Nanobody changes at the surface of a DUF5678 domain

The target is a DUF5678 domain-containing protein from Spirochaetia: MFELENKYYNEHKEEYRKKYLGKHLVIHGNELKGVYDNDGDAFNEAIKTMKPGTFMIKIVTATDEEEIQRFMSRVYVK

The starting binder is a nanobody (VHH): QVQLQESGGGLVQAGGSLRLSCAASGRTDSIKVSGWFRKAPGKEREFVAAIGWNGDSTYYADSVKGRFAFSRDNAKNTVYLQMNSLKPEDTAVYYCVAFLTYYNLDLNGGPDSYWGQGTQVTVSS

The predicted pose of the binder on its target:
């Protein structure tokens, strides 16, 4: 799930860490669709044109370790 | 944690209209996305529509676009599916779903999704 989007992000990761640190990206296929301040805004704009479950929302983190930690915390509902 | 109850199904002639309701209870402040799915005999469960709880943007399956309208009433913790110009092909059990995350939305189910028991819609020719 999201293999293309993860590959795309990893290829641009160092650029995006400089430009968009802390932002929430919408990625679909091999394309950056938008940059947002939070997940809700990202989702709200993305579903205007894309089916839920087909686009990836990615927060730009400073390190790979932080990225893993944020992914794990997103799996659990507070 | 979240319980969903659908209502508003029934028997209607082709060309008619029905309005489905889905009332949410429990930890409703945790809901991020609501959706409708449908299951007809002999077919796989089909995505119908989704609405995000931030900004109320909606997405519709092509088979219902222009005929169905999805809306949300936060004060009542209820979402609605207005179904117009109904066709026999719309006959199905309609399920309401709530997702507690914007991430990893698994439209086949998953640990962050809660489903109602379904309401039958039958459209006669």
């Amino acid at each position: 799930m999201f293999e293309l989007e993860n590959k795309y992000y990893n290829e641009h990761k160092e650029e995006y860490r400089k430009k968009y640190l802390g932002k929430h990206l919408v990625i679909h296929g091999n394309e950056l669709k938008g940059v947002y301040d939070n997940d809700g805004d990202a989702f709200n704009e993305a579903i205007k044109t894309m089916k839920p479950g087909t686009f990836m929302i990615k927060i730009v983190t400073a390190t790979d370790e932080e990225e893993i930690q944020r992914f794990m915390s997103r799996v659990y509902v507070k | 944690q979240v319980q969903l109850q659908e209502s508003g199904g029934g028997l209607v002639q082709a060309g008619g209209s029905l309005r489905l309701s889905c009332a949410a209870s429990g930890r409703t402040d945790s809901i991020k996305v609501s959706g409708w799915f449908r299951k007809a005999p002999g077919k796989e469960r089909e995505f119908v529509a989704a609405i995000g709880w931030n900004g109320d943007s909606t997405y519709y399956a092509d088979s219902v676009k222009g005929r169905f309208a999805f809306s949300r009433d936060n004060a009542k913790n209820t979402v609605y599916l207005q179904m117009n110009s109904l066709k026999p092909e719309d006959t199905a059990v309609y399920y309401c779903v709530a997702f507690l995350t914007y991430y990893n939305l698994d439209l086949n189910g998953g640990p962050d999704s809660y489903w109602g028991q379904g309401t039958q819609v039958t459209v006669s020719s």

Residues are numbered sequentially along each chain, not by an antibody scheme. All structures and binding outcomes here come from computed models of the complex, not from measurements.

The site takes in a target helix running from Asp39 to Thr49, the following loop around Pro52, a strand carrying Ile57, and a helical stretch around Arg74. The binder's CDR2 lies along the first helix, where Asn54 hydrogen-bonds to target Gly40 and Asp41, and Ser57 to target Asn44. Binder Val33, Tyr102 and Leu105 gather around target Phe43, while binder Tyr59, Phe47 and Leu107 meet the loop. Each mutant is compared with the parent sequence, meaning the best design so far.

Is the Gly52Ile/Gly55Glu/Tyr102Ala mutant predicted to be a poorer binder than the parent sequence?

Result: Yes, far poorer, and it cannot be placed reliably on the target. The two CDR2 glycines sit close to target Phe43, Ile47 and Asn44, where side chains may not fit. Alanine also removes the CDR3 ring that covers target Asp39, Gly40 and Phe43. Any of these could be responsible.

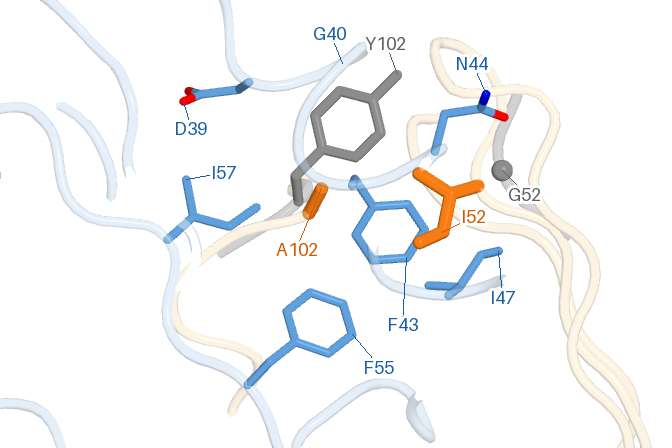
Tyr102Ala and Gly52Ile overlaid on the parent pose near target Asp39, Phe43 and Ile47, with old side chains gray, new ones orange and target residues blue. Here and below, any dashes link polar atoms that lie close in one sampled model; only those that persist from model to model count as bonds in the text.

Is the Arg27His/Asp112Asn mutant expected to bind less well than the parent sequence?

Result: No, about as well, and the parent stays. Position 27 in CDR1 has no lasting contact either way. In CDR3, Asp112 only grazes target Val77, whereas asparagine hydrogen-bonds to the backbone of target Val75. Binder Thr101 gains a bond to the target Arg74 backbone, but binder Tyr103 loses its bonds to target Asp39 and Arg74, so gains and losses may cancel.

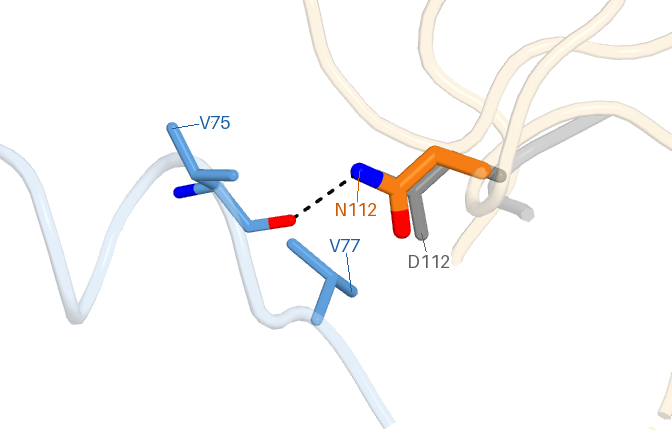
Asp112Asn beside target Val75 and Val77.

True or false: Arg27Ser/Tyr59Ile strengthens predicted binding.

Result: False; it gets much weaker, with no dependable binding arrangement. Binder Tyr59 spreads over target Ile47 and the stretch from Thr49 to Pro52, which a shorter, branched isoleucine probably cannot cover. Since binder Arg27 has no steady partner, the tyrosine is the likelier cause.

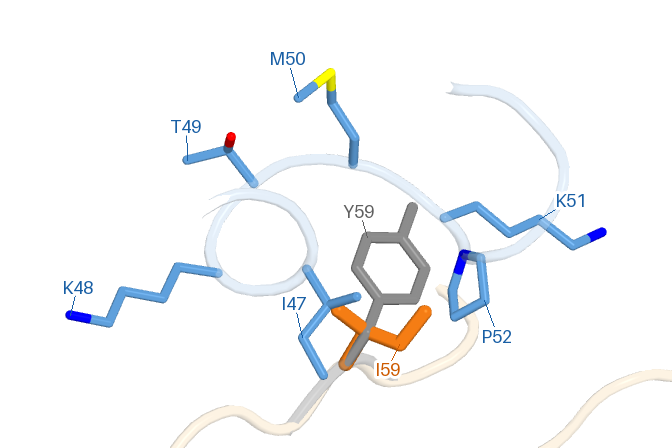
Tyr59Ile overlaid on the parent pose, with target Ile47 through Pro52.

Is it correct to say that Leu100Tyr/Tyr103Arg outperforms the parent sequence in predicted binding?

Result: Correct, and this mutant becomes the parent sequence. Both changes lie in CDR3. Tyr103 hydrogen-bonds to target Asp39 and Arg74; arginine instead forms a salt bridge with Asp39 while still resting against target Ile57. Binder Asn104 gains a hydrogen bond to that isoleucine's backbone, though binder Leu107 leaves target Lys51. The new Tyr100 merely brushes target Val75 and Tyr76, so the charge pairing is the more plausible source of the gain.

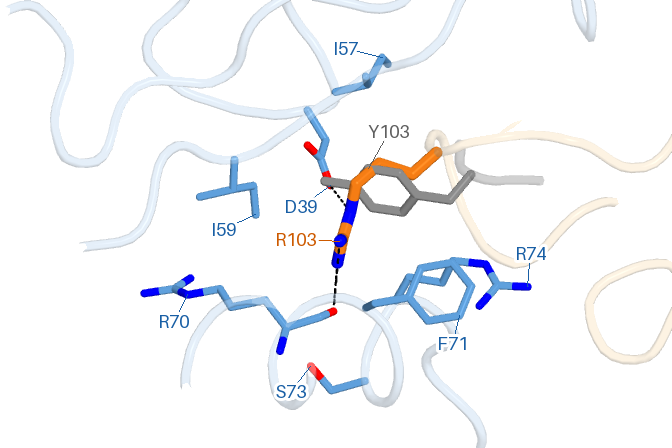
Tyr103Arg among target Asp39, Ile57, Ile59 and Arg74.

Does Ser57Pro/Tyr100Phe/Thr101Phe make the binder less effective in the model?

Result: No; it is about equally effective and is not kept. Proline stays against target Asn44 and Ile47 but lacks the serine's hydrogen bond, and binder Asn54 loses its bond to target Asp41. Phe100 has no steady contact. Phe101 leans on target Arg74, which threonine hardly reaches, and binder Asn104 meets target Met56. The added packing may offset the lost polar contacts.

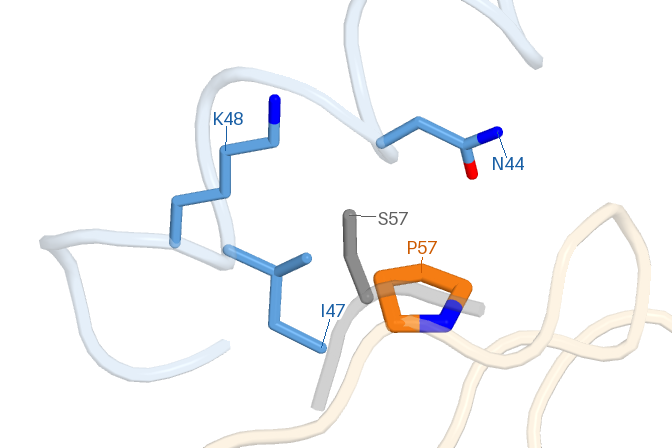
Ser57Pro next to target Asn44, Ile47 and Lys48.

What consequence does Tyr100Leu/Arg103Gly/Leu105Lys have for predicted binding?

Result: Binding becomes far weaker, and the model finds no convincing complex. Leu100 simply restores the starting residue. Glycine, however, removes the salt bridge to target Asp39 and the contact with target Ile57, while lysine puts a charge where leucine meets target Phe43. Either could be costly.

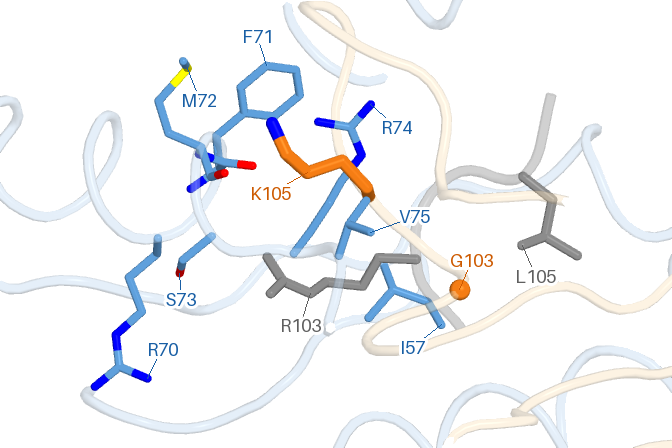
Arg103Gly and Leu105Lys overlaid on the parent pose, with target Ile57 and Arg70 through Val75.

Is the Asp29Gly/Leu107Phe mutant a poorer binder, as modelled, than the parent sequence?

Result: No, an equivalent one, so the parent stands. Position 29 in CDR1 makes no regular contact before or after. Phenylalanine at CDR3 position 107 rests on target Pro52 just as leucine does, and binder Arg103 additionally reaches target Ile59. The proline seems to accept either nonpolar partner.

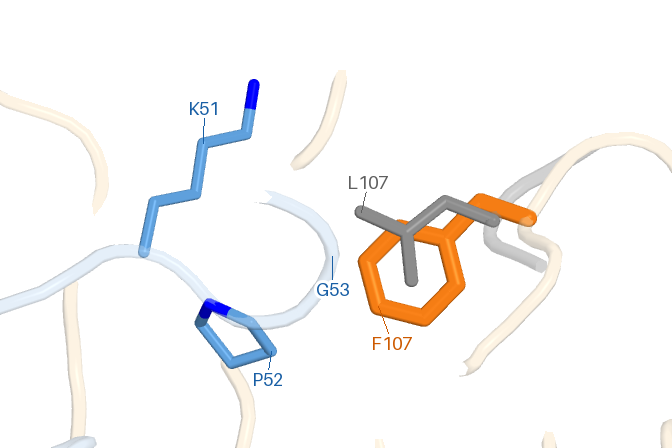
Leu107Phe by target Lys51, Pro52 and Gly53.

Is Arg27Gln/Tyr100Met/Leu105Val predicted to bind less well than the parent sequence?

Result: No, roughly as well, and it is set aside. Positions 27 and 100 give up only glancing contacts. The shorter Val105 just skims target Phe43, and binder Asn104 loses its bond to target Ile57, while binder Leu107 regains target Lys51. A smaller nonpolar residue is evidently tolerated at 105 in this combination.

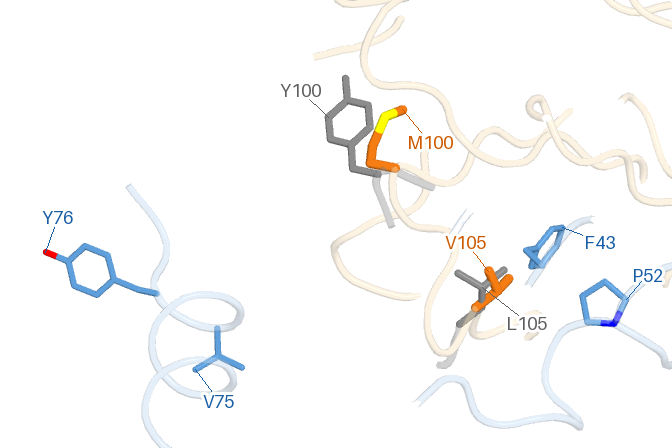
Leu105Val and Tyr100Met with target Phe43, Pro52, Val75 and Tyr76.

True or false: Ser30Ile/Thr101Arg/Arg103Leu improves computed binding.

Result: False; binding gets weaker, and the parent remains. Position 30 stays clear of the target, and Arg101 settles against target Val75. Leu103 touches target Asp39, Ile57 and Arg74 but cannot form a salt bridge. This suggests that filling the space at 103 is worth less than pairing with the aspartate's charge.

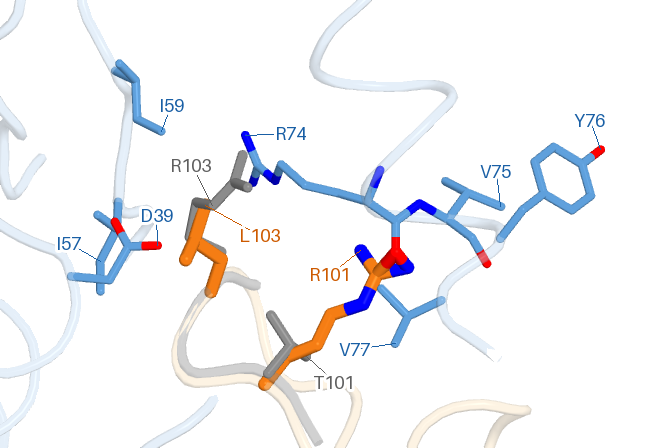
Arg103Leu and Thr101Arg near target Asp39, Ile57, Arg74 and Val75.

Is it correct that Ser57Lys/Tyr59Ile/Tyr100Trp is expected to outperform the parent sequence?

Result: Incorrect; it falls far short and has no trustworthy placement. Lysine removes the serine hydroxyl beside target Asn44 and brings a positive charge near target Lys48, while tryptophan adds bulk at a marginal contact. Tyr59Ile appears in a second large loss, which strengthens the suspicion that the target's Pro52 loop needs the broad ring.

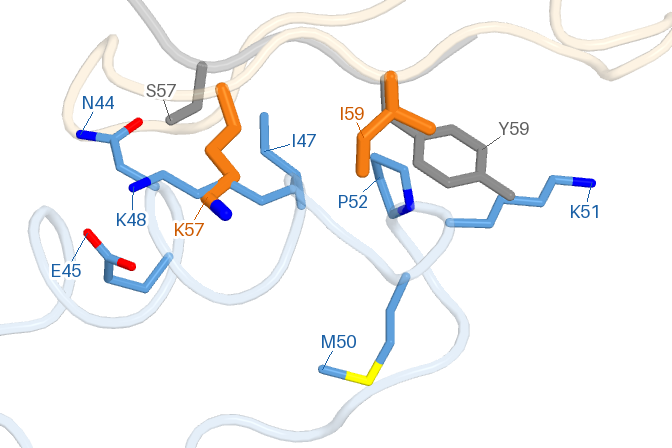
Tyr59Ile and Ser57Lys overlaid on the parent pose, with target Asn44, Ile47, Lys48 and Pro52.

Does Gly55Asp/Asp112Thr render the binder less effective in the predictions?

Result: Yes, much less effective, with no well-defined complex. Binder Asp112 lies against target Val75 in the parent, and threonine could disturb that fit. Binder Gly55 sits in the CDR2 turn by target Asn44. Glycine permits backbone angles that other residues resist, so replacing it may distort the turn.

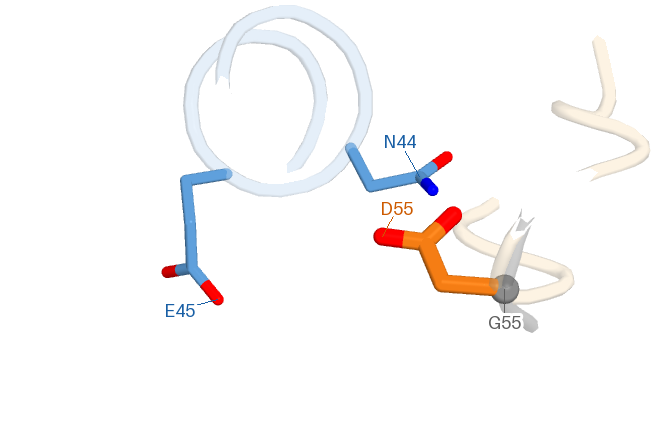
Gly55Asp overlaid on the parent pose, near target Asn44 and Glu45.

What does Tyr100Asn/Leu107Met/Asp112Tyr do to predicted binding?

Result: Binding becomes stronger, and this mutant is the new parent sequence. Asn100 only grazes target Val77, and Met107 keeps the leucine's contact with target Pro52. Tyr112 lies against target Arg74 as well as Val75, extending the aspartate's contact. An aromatic face suits both the arginine's flat end and the nonpolar valine, making this the likeliest contributor, although it is not tested alone.

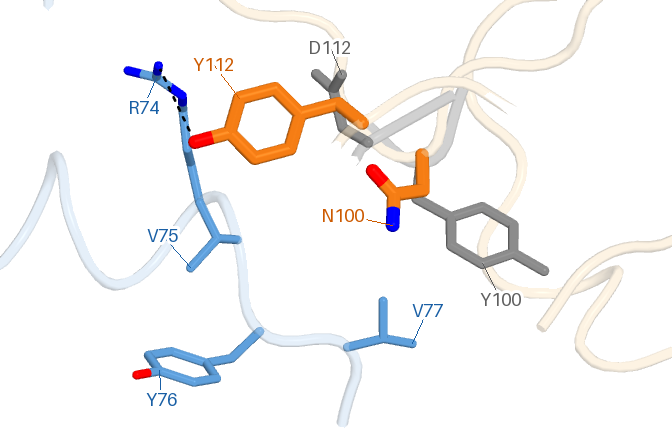
Asp112Tyr and Tyr100Asn along target Arg74 through Val77.

Is the Ala50Asn/Gly55Asn mutant predicted to be a poorer binder than the parent sequence?

Result: Yes, a far poorer one. In CDR2, Asn50 still touches target Pro52, though now with a polar group. Asn55 gains a hydrogen bond to target Asn44, and binder Tyr112 gains bonds to the target backbone. But binder Asn54 loses its hold on target Gly40 and Asp41, and binder Arg103 comes close to the like-charged target Arg74. The new bonds apparently do not repay this disruption.

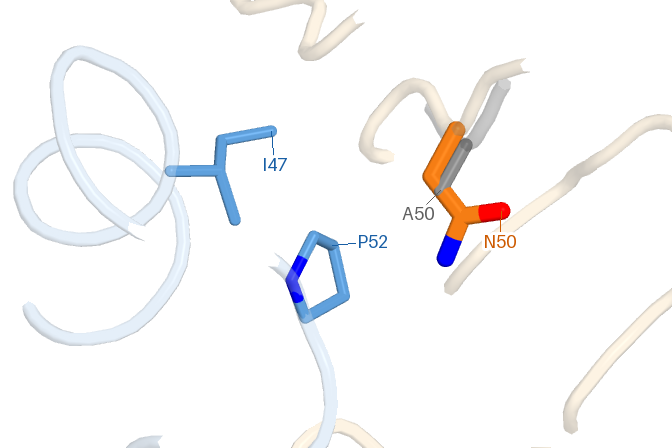
Ala50Asn beside target Ile47 and Pro52.

Does the Gly52Leu/Asn100Asp/Tyr112Ala mutant bind less well in the model than the parent sequence?

Result: Yes, much less well, and its position on the target is uncertain. Leucine may crowd target Phe43 and Ile47, as suspected for isoleucine at this position. Alanine strips away the ring lying on target Arg74 and Val75, and aspartate adds a charge near target Val77. Their effects cannot be separated.

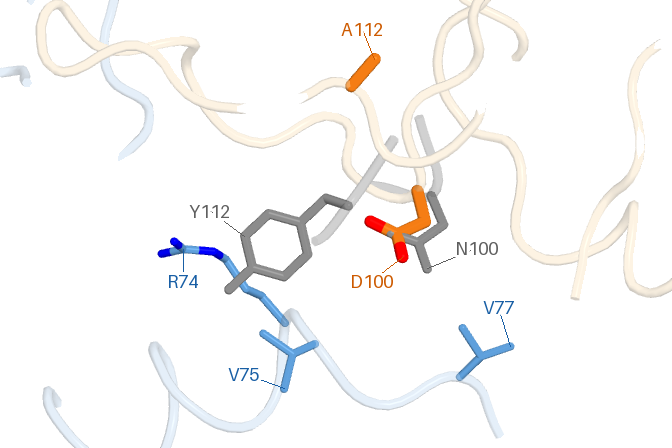
Tyr112Ala and Asn100Asp overlaid on the parent pose, with target Arg74, Val75 and Val77.

True or false: Tyr102Asn/Leu105Trp is predicted to strengthen binding.

Result: False; binding weakens sharply, and no credible complex emerges. Both original residues contact target Phe43. Asparagine is small and polar where tyrosine offers a ring, and tryptophan may be too large for the leucine's place.

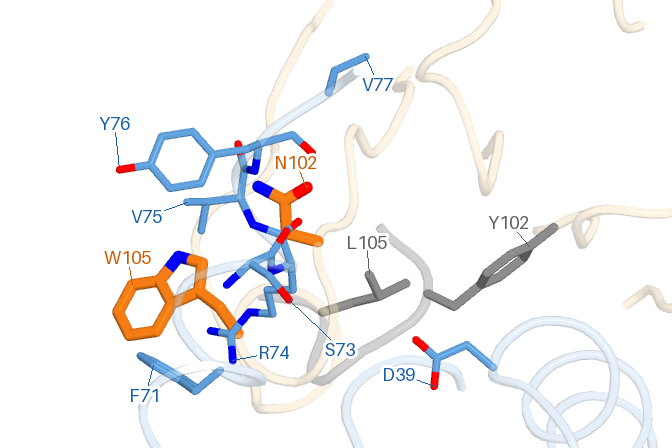
Leu105Trp and Tyr102Asn overlaid on the parent pose, with target Asp39, Phe71 and Arg74.

Is it correct to say that Gly55Glu/Leu105Gly outperforms the parent sequence in computed binding?

Result: Incorrect; it underperforms badly and cannot be positioned with confidence. Glycine at 105 leaves no side chain to meet target Phe43. Glutamate at 55 may strain the turn by target Asn44. Every mutant replacing Gly55 fares much worse, though always alongside other changes.

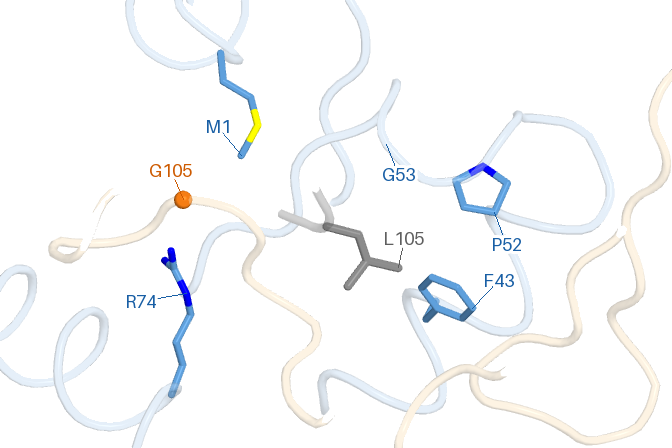
Leu105Gly overlaid on the parent pose, near target Phe43, Pro52 and Gly53.

Is Asn54Asp/Tyr102Pro/Tyr112Ser expected to make the binder less effective?

Result: Yes, far less effective. Asp54 loses the asparagine's hydrogen bonds to target Gly40 and Asp41, plausibly because it lacks the amide donor and repels Asp41. Pro102 keeps target Asp39 and Phe43 but not Gly40, and Ser112 falls out of contact. Binder Ser57 and Arg103 also lose hydrogen bonds, to target Asn44 and the Arg70 backbone respectively, so the damage is widespread.

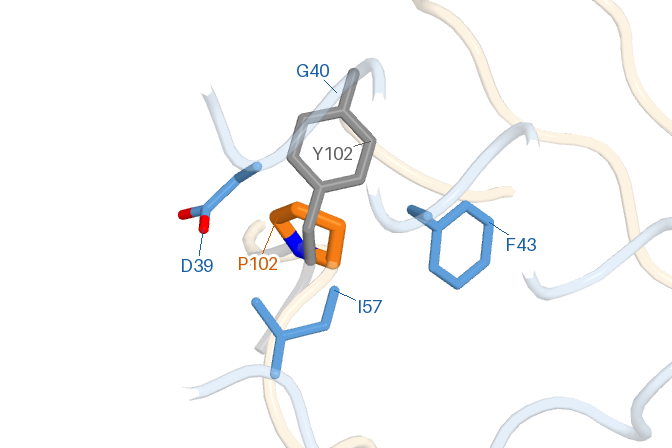
Tyr102Pro with target Asp39, Gly40, Phe43 and Ile57.

What consequence does Arg27Ile/Tyr102Asn/Tyr112Trp have for modelled binding?

Result: Binding becomes much weaker, with no reliable placement. Binder Arg27 only brushes target Val77, and tryptophan keeps an aromatic, if larger, side chain for target Arg74 and Val75. Losing the Tyr102 ring over target Gly40 and Phe43 is the leading suspect, since every mutant without it fares far worse.

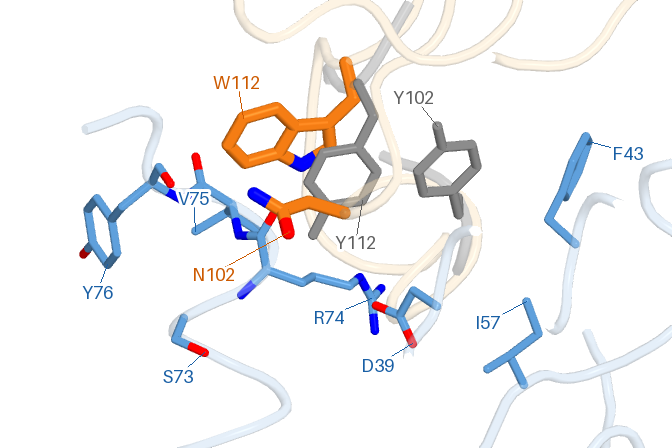
Tyr102Asn and Tyr112Trp overlaid on the parent pose, with target Asp39, Phe43, Arg74 and Val75.

The best design overall carries Leu100Asn/Tyr103Arg/Leu107Met/Asp112Tyr relative to the start. It is predicted to bind far better than the starting nanobody, with a confidently modelled interface.

Its sequence is: QVQLQESGGGLVQAGGSLRLSCAASGRTDSIKVSGWFRKAPGKEREFVAAIGWNGDSTYYADSVKGRFAFSRDNAKNTVYLQMNSLKPEDTAVYYCVAFNTYRNLDMNGGPYSYWGQGTQVTVSS

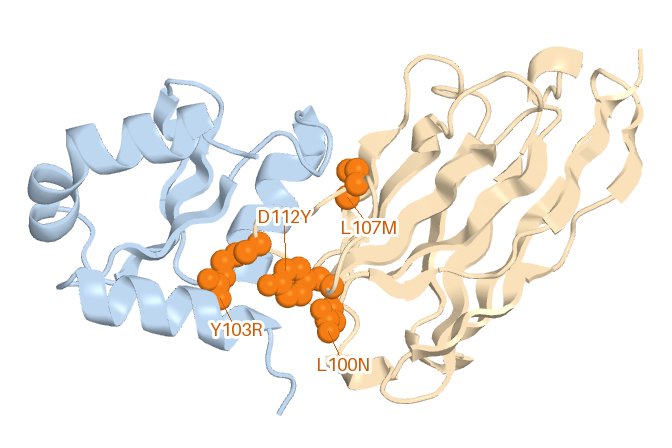
The final complex, with the target pale blue, the binder pale orange and side chains that differ from the start as orange spheres.

What does this target want from a binder? The predictions favor a positive side chain at binder 103 to pair with target Asp39, and tyrosines at 59, 102 and 112 to cover the target's Pro52 loop, Gly40 and Phe43, and Arg74 and Val75, respectively. They favor an amide at 54 for target Gly40 and Asp41, a modest nonpolar residue at 105 beside target Phe43, and a nonpolar one at 107 against target Pro52. Binder positions 27, 29 and 100 appear more forgiving.

The predictions argue against adding side chains at binder Gly52 or Gly55, shrinking those tyrosines, placing an acid at 54, or making 105 charged, very large or bare. Because every mutant combines changes, these preferences remain inferences, firmest where the same position recurs with the same outcome.